# Mutating a nanobody against a RelE/ParE family toxin

The target is a type II toxin-antitoxin system RelE/ParE family toxin from Coriobacteriales.

Target sequence: MAYSIQQTQGFSDQLEDTVDYILTTLHSPQAARSLLDAYEQTLRLIKQSPTWLPVDQAASARFDTVIYKVSVRSYLLRYWVDEASSTVHLISFRHQSRDYTTFMDHDAADEN

Starting nanobody, numbered sequentially: EVQLVESGGGLVQAGGSLRLSCVASGIISDSNMYAWYRQPPGNERDWVATIFSDLRLRADSVKGRFTVSRDNAKNTLYLQMNSLEPEDTATYYCWDFSNDIWGQGTLVTVSS

Modelled complex:
Amino acid sequence: MAYSIQQTQGFSDQLEDTVDYILTTLHSPQAARSLLDAYEQTLRLIKQSPTWLPVDQAASARFDTVIYKVSVRSYLLRYWVDEASSTVHLISFRHQSRDYTTFMDHDAADEN
Amino acid sequence: EVQLVESGGGLVQAGGSLRLSCVASGIISDSNMYAWYRQPPGNERDWVATIFSDLRLRADSVKGRFTVSRDNAKNTLYLQMNSLEPEDTATYYCWDFSNDIWGQGTLVTVSS
Repeated sequence: MAYSIQQTQGFSDQLEDTVDYILTTLHSPQAARSLLDAYEQTLRLIKQSPTWLPVDQAASARFDTVIYKVSVRSYLLRYWVDEASSTVHLISFRHQSRDYTTFMDHDAADEN
Repeated sequence: EVQLVESGGGLVQAGGSLRLSCVASGIISDSNMYAWYRQPPGNERDWVATIFSDLRLRADSVKGRFTVSRDNAKNTLYLQMNSLEPEDTATYYCWDFSNDIWGQGTLVTVSS
């Protein structure tokens, strides 16, 4: 009983930008590997039980749909669930410290 | 011990394409992180692309132009380089992060 995962372009860009920063600016392949391992574990959890993870109440209320939020190391991953197609749509991957305003202004607007 | 050998480098005109190969003497694994780095003349090695599980991640400088892939049956990693620019001139290395093994490199020269 697994859901499929799809990434928005915004999500894909944010994940690549994050890894680019870790590898190119911080020069830390170990941190990149740790982040990617955590990301993969989080995706497995989401695929099995996507509605059991925390709801982002503020985002859900603002955009009138249920948006979930889960931590991956120091980053927040946001998604919504299309039950009709059993698909999880990954829409945001941003560092916790400047996440909320940027998500509301950019990531939710990019979702199709 | 695993050895990595890059090939496919050469001289190419700007706008052209090359496909680099990295052949491993042992089995490559989806659970390991493999990367392409490049060292422009007189500069330090820069990250280019990473392949890990289902992820294919690229540095911002090569986004849209380079694609990383692997063929597990041939124990080979690939870097497809399109729309080459003179700034792409470098020695290209593949790297097995899990074993900390680098290939000896293949030179790519892009002429204007």

All structures and binding effects here are model predictions, and experiments might show something different.

## N32Q + S53R

The nanobody bearing N32Q + S53R is predicted to bind far worse than the starting design. Originally, N32 in CDR1 grazes target R33, and S53 in CDR2 hydrogen bonds to target E40. Arginine might seem a natural partner for that glutamate, but the model cannot place this variant reliably, and either mutation could be responsible.

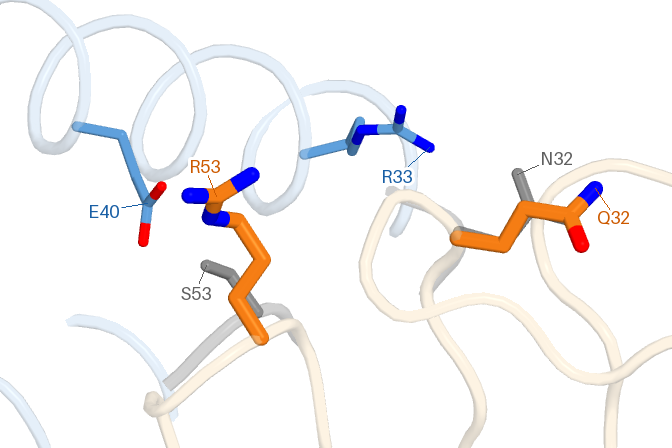
S53R and N32Q overlaid on the earlier pose near target R33 and E40, with old side chains gray, new ones orange and target residues blue. Throughout, dashed lines are the polar contacts of just the one model drawn; the description keeps to bonds found in a majority of the models.

## D54Q + L57W

The predicted effect of D54Q + L57W is a large reduction in binding. In the starting CDR2, D54 only brushes target E40, while L57 nestles against target E16, V19 and L36. Tryptophan may be too bulky there, though without a dependable pose that remains a guess.

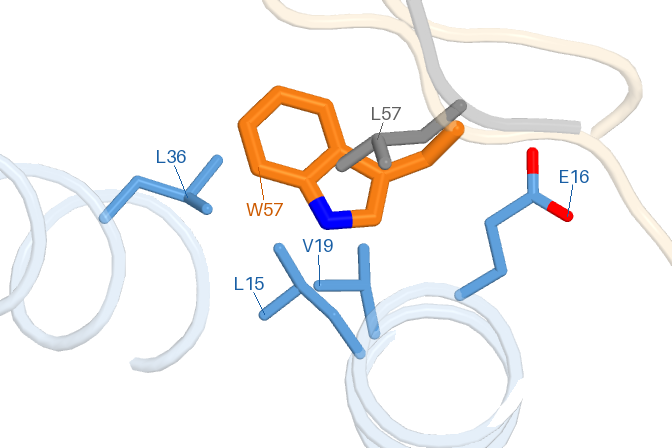
L57W overlaid on the earlier pose, beside target L15, E16, V19 and L36.

## F52Y + S53F + R58Y

According to the model, F52Y + S53F + R58Y likely diminishes binding sharply, leaving no trustworthy pose. In CDR2, F52 originally lies across target R33, L36, D37 and E40, and R58 holds target E16 through a salt bridge and a backbone hydrogen bond. Losing R58's charge could be costly, as could swapping the small S53 for a ring.

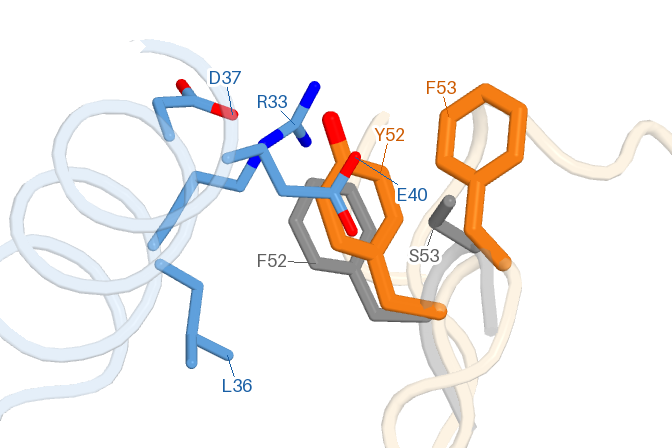
F52Y and S53F overlaid on the earlier pose, near target R33, L36, D37 and E40.

## S31D

With S31D, the nanobody is expected to bind far worse than the starting design. S31 in CDR1 makes a backbone hydrogen bond to target R33, which aspartate could in principle keep. Yet the variant has no reliable placement, and the contacts don't explain why.

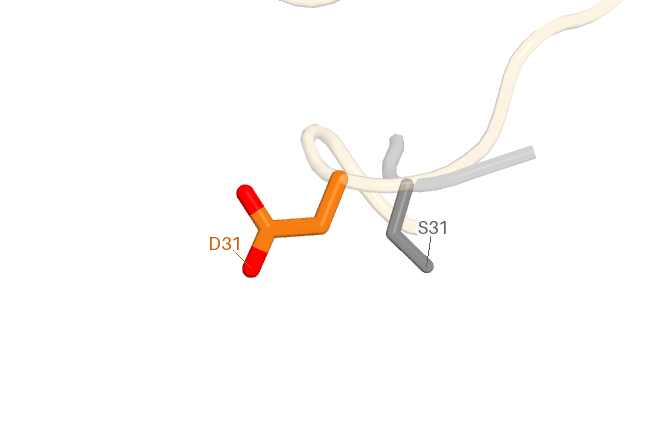
S31D, with no target residue close enough to be drawn.

## S98A

The modelled effect of S98A on binding is an improvement, making this variant the current lead. S98 in CDR3 hydrogen bonds to target R33, whereas alanine makes no lasting contact. The binder's L55 also loses touch with target L36. These losses don't explain the gain, but they suggest the serine's hydrogen bond is dispensable.

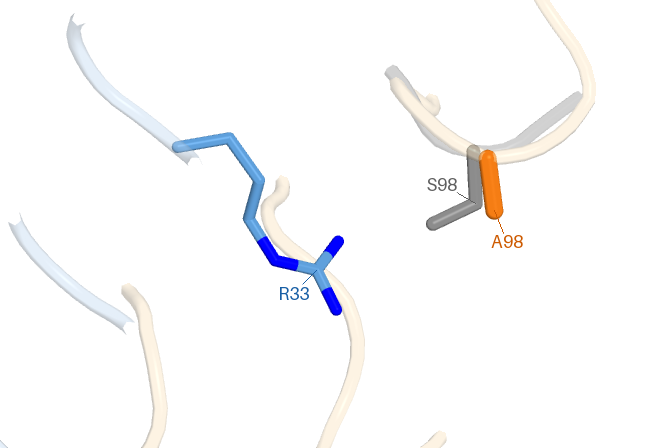
S98A beside target R33.

## L57K

The model suggests that L57K greatly weakens binding relative to the current lead, and finds no convincing pose. Lysine could conceivably pair with target E16, but the leucine it replaces also covers target V19 and L36. Burying a charge against those hydrophobic side chains is probably expensive.

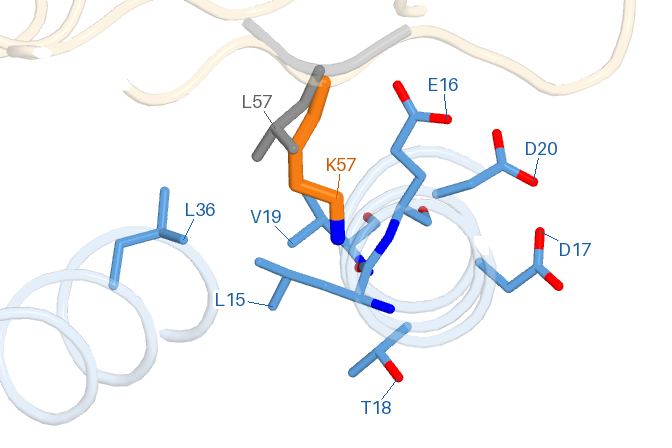
L57K overlaid on the earlier pose, with nearby target residues including E16, V19, D20 and L36.

## F52L + S53D + R58D

The nanobody carrying F52L + S53D + R58D is predicted to bind far worse than the current lead, and its position becomes uncertain. It gives up the ring resting on target R33, L36 and E40, along with the salt bridge to target E16. The new aspartates would also sit near E40 and E16, so charge repulsion may contribute.

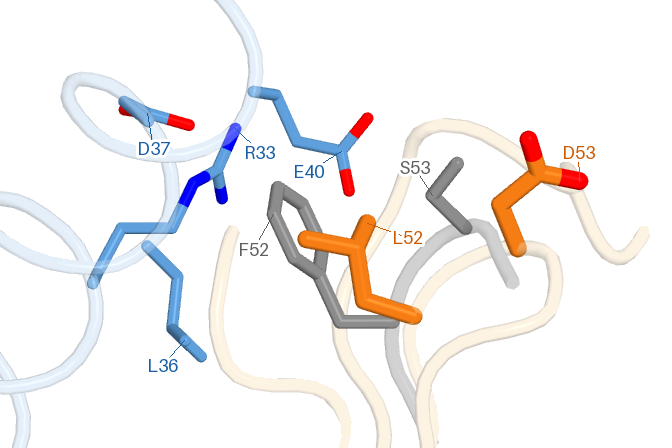
F52L and S53D overlaid on the earlier pose, near target R33, L36, D37 and E40.

## F52Y + S53P + F97N

Against the current lead, F52Y + S53P + F97N brings a large drop in computed binding. F97 in CDR3 had covered target P29, Q30 and R33, a surface the smaller asparagine may cover poorly, and proline could distort CDR2. With no credible pose, the mutations cannot be judged separately.

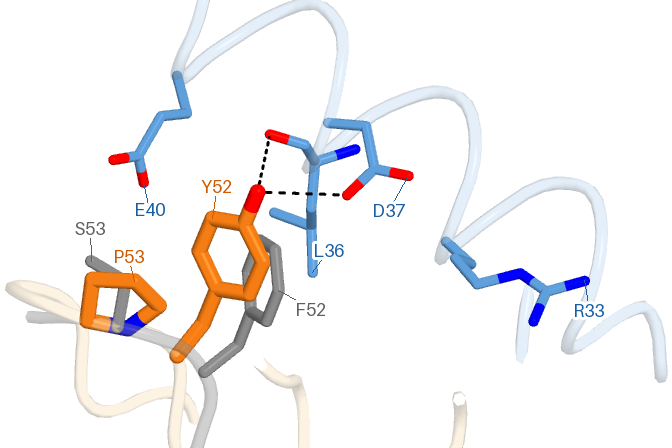
F52Y and S53P with target R33, L36, D37 and E40.

## F52Y + L57F + F97H

From what the model says, F52Y + L57F + F97H likely enhances binding, and it becomes the current lead. Y52 keeps the ring's contacts and adds a hydrogen bond to target D37, as its hydroxyl allows. F57 retains leucine's partners and also reaches target L15, extending the hydrophobic contact. H97 stays against target P29 and R33 but lets go of Q30.

No single mutation can take the credit. Still, Y52 is evidently compatible with this interface, which points to its companions in the earlier losses.

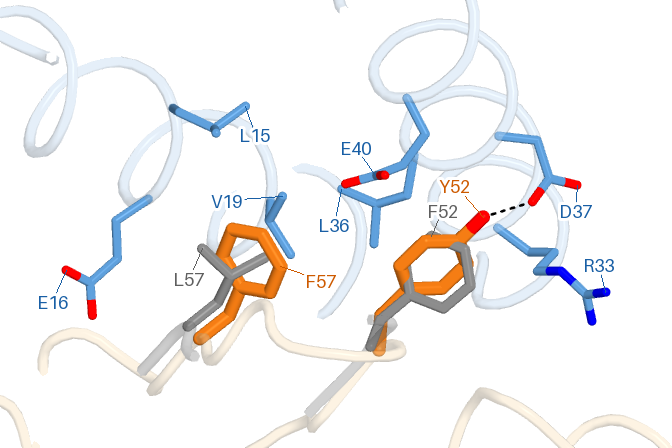
F52Y and L57F among target L15, E16, V19, R33, L36, D37 and E40.

## M33F

The M33F variant is expected to bind far worse than the current lead. M33 in CDR1 leans on target R33, and a rigid ring may fit that space less well than flexible methionine. The model settles on no reliable pose to confirm this.

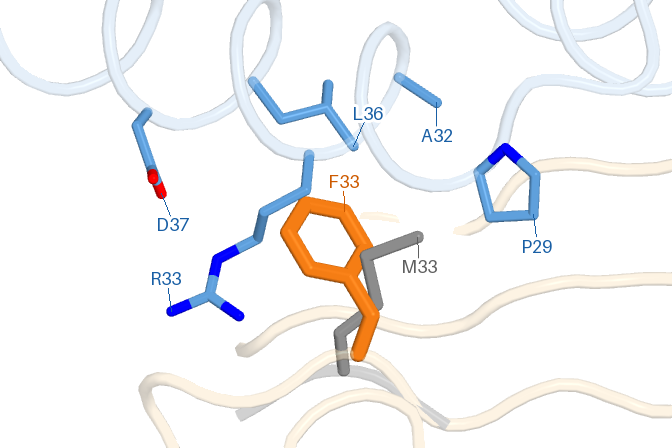
M33F overlaid on the earlier pose, near target P29, A32, R33, L36 and D37.

## S53L + A98D

The predicted effect of S53L + A98D is stronger binding, so both mutations join the current lead. By now S53 has no stable contact, while leucine reaches target E40, presumably along the nonpolar part of its side chain. A98 only skims target R33, whereas aspartate supplies the opposite charge and forms a salt bridge.

Nearby, the binder's Y52 gains a hydrogen bond to target R33 and releases E40, while the binder's L55 picks up target L36 and E40. Either mutation, or both, could drive the gain.

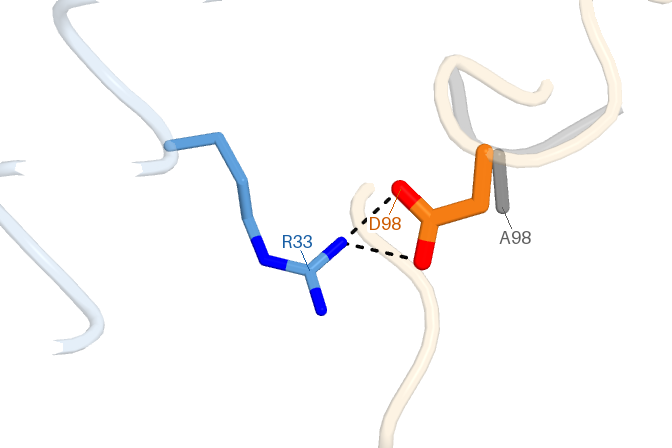
A98D beside target R33.

## M33F on the updated lead

Here the model indicates that M33F likely diminishes binding. Methionine touches target P29 and R33, while phenylalanine shifts to A32 and R33. Farther off, the binder's R58 loses its backbone hydrogen bond to target E16, and framework K63 trades close packing with E16 for a salt bridge. The ring may nudge the whole nanobody, consistent with a poor fit in both backgrounds.

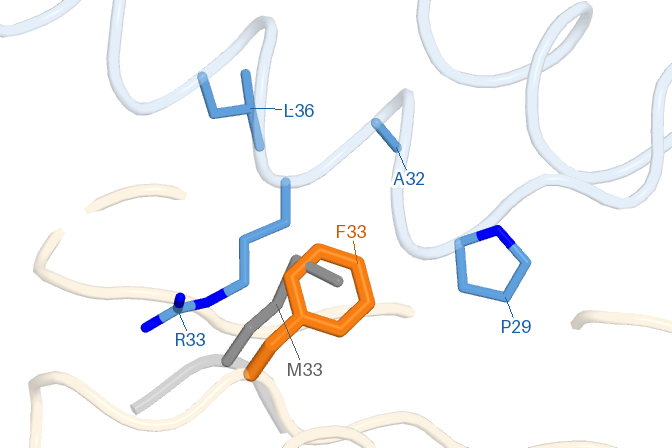
M33F with target P29, A32, R33 and L36.

## H97L + D98E + N99R

The nanobody bearing H97L + D98E + N99R in CDR3 is predicted to bind worse than the current lead. L97 keeps target P29 but loses histidine's contact with R33. E98 preserves the salt bridge to target R33, and position 99 makes no lasting contact as either residue. The lost R33 contact is one possible cause, and glutamate's extra length another.

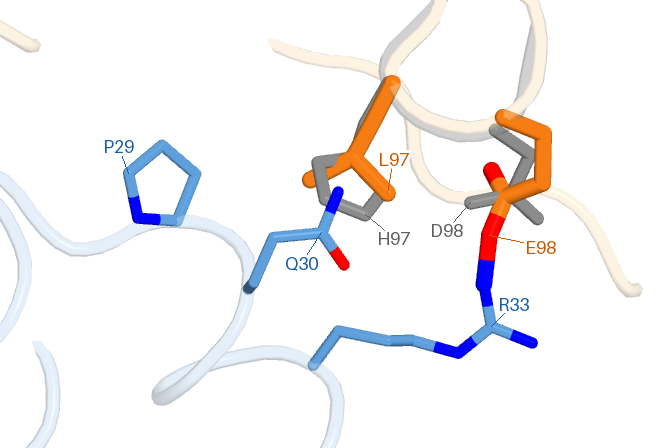
H97L and D98E near target P29, Q30 and R33.

## S31D + L53A + D98E

Judged against the current lead, S31D + L53A + D98E reduces modelled binding. D31 makes a backbone hydrogen bond to target R33, which S31 now only grazes, and E98 lies against R33 while keeping the salt bridge. Alanine, however, gives up L53's contact with target E40. That loss may matter, though the other mutations also appear in earlier weaker variants.

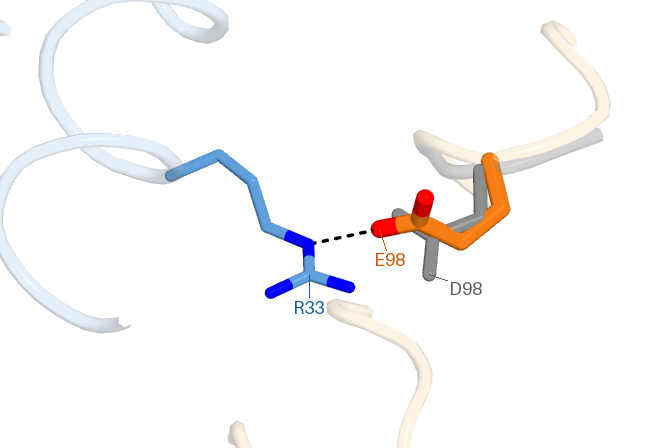
D98E beside target R33.

## H97L + D100N

The model suggests that H97L + D100N has little effect on binding, and the current lead stays. L97 again holds target P29 without R33, while CDR3 position 100 has no persistent contact before or after. Histidine's touch on R33 therefore seems expendable, unless D100N compensates indirectly.

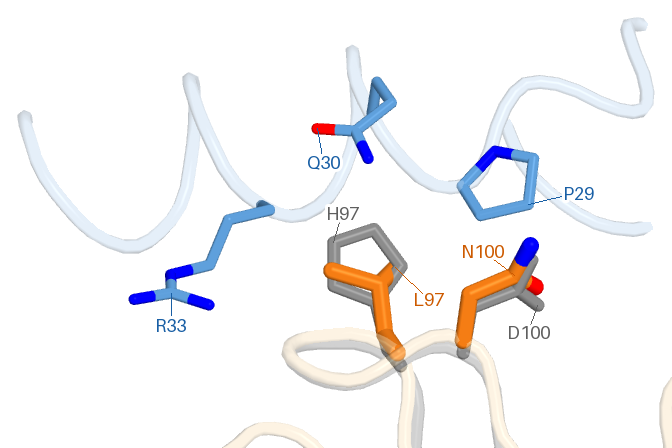
H97L and D100N, with target P29, Q30 and R33.

## H97L + D98E

With H97L + D98E, the nanobody is expected to bind worse than the current lead. L97 keeps only target P29, and E98 still pairs with target R33. Since H97L is tolerated alongside D100N, suspicion falls on D98E, and every variant containing it loses ground. Glutamate's longer, more flexible side chain may make the same salt bridge at greater cost.

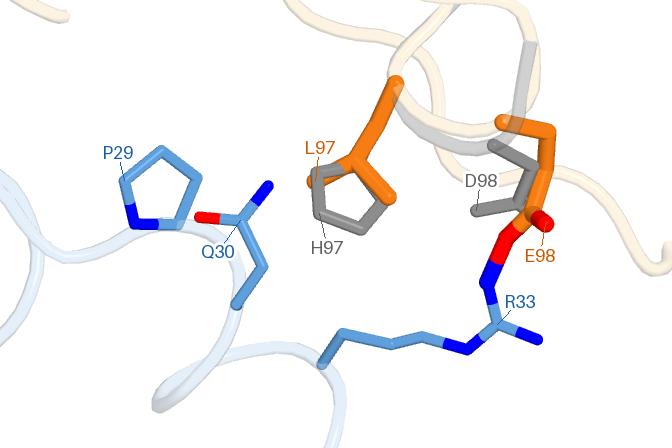
H97L and D98E with target P29, Q30 and R33.

## The resulting design

The best design carries F52Y + S53L + L57F + F97H + S98D. It has a confidently modelled interface and is predicted to bind far better than the starting nanobody.

Final sequence: EVQLVESGGGLVQAGGSLRLSCVASGIISDSNMYAWYRQPPGNERDWVATIYLDLRFRADSVKGRFTVSRDNAKNTLYLQMNSLEPEDTATYYCWDHDNDIWGQGTLVTVSS

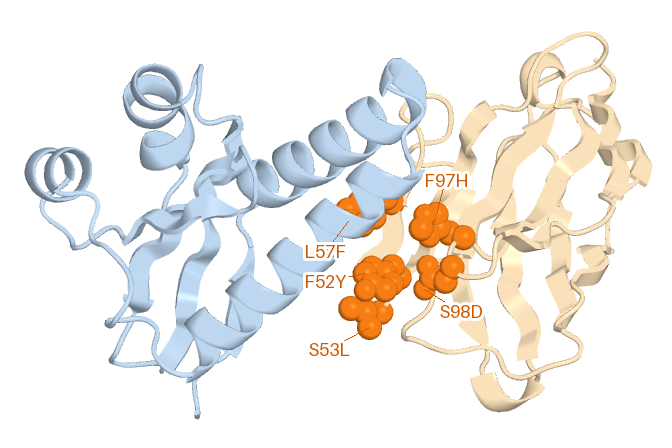
The final complex, with the target pale blue, the binder pale orange and the side chains that differ from the start as orange spheres.

## What this target wants

The predictions favor a binder that covers the hydrophobic parts of this helical surface and matches the charges around them. In CDR2, that means phenylalanine at 57 against target L15, V19 and L36, leucines at 53 and 55 by target E40, and tyrosine at 52 to hydrogen bond with target R33 and D37. Framework W47 covers target V19, D20 and L23, while the binder's positive R58 and K63 pair with target E16 and D17.

Target R33 is the other focus, met by the binder's flexible M33 and a short acidic side chain at 98. Target P29 rests against the binder's W95 and position 97, where histidine or leucine appears to serve.

The predictions argue against lysine at binder position 57, phenylalanine at 33 and probably glutamate at 98. Aspartate at 31, tryptophan at 57 and replacements for R58 also look risky, though the last two occur only alongside other mutations.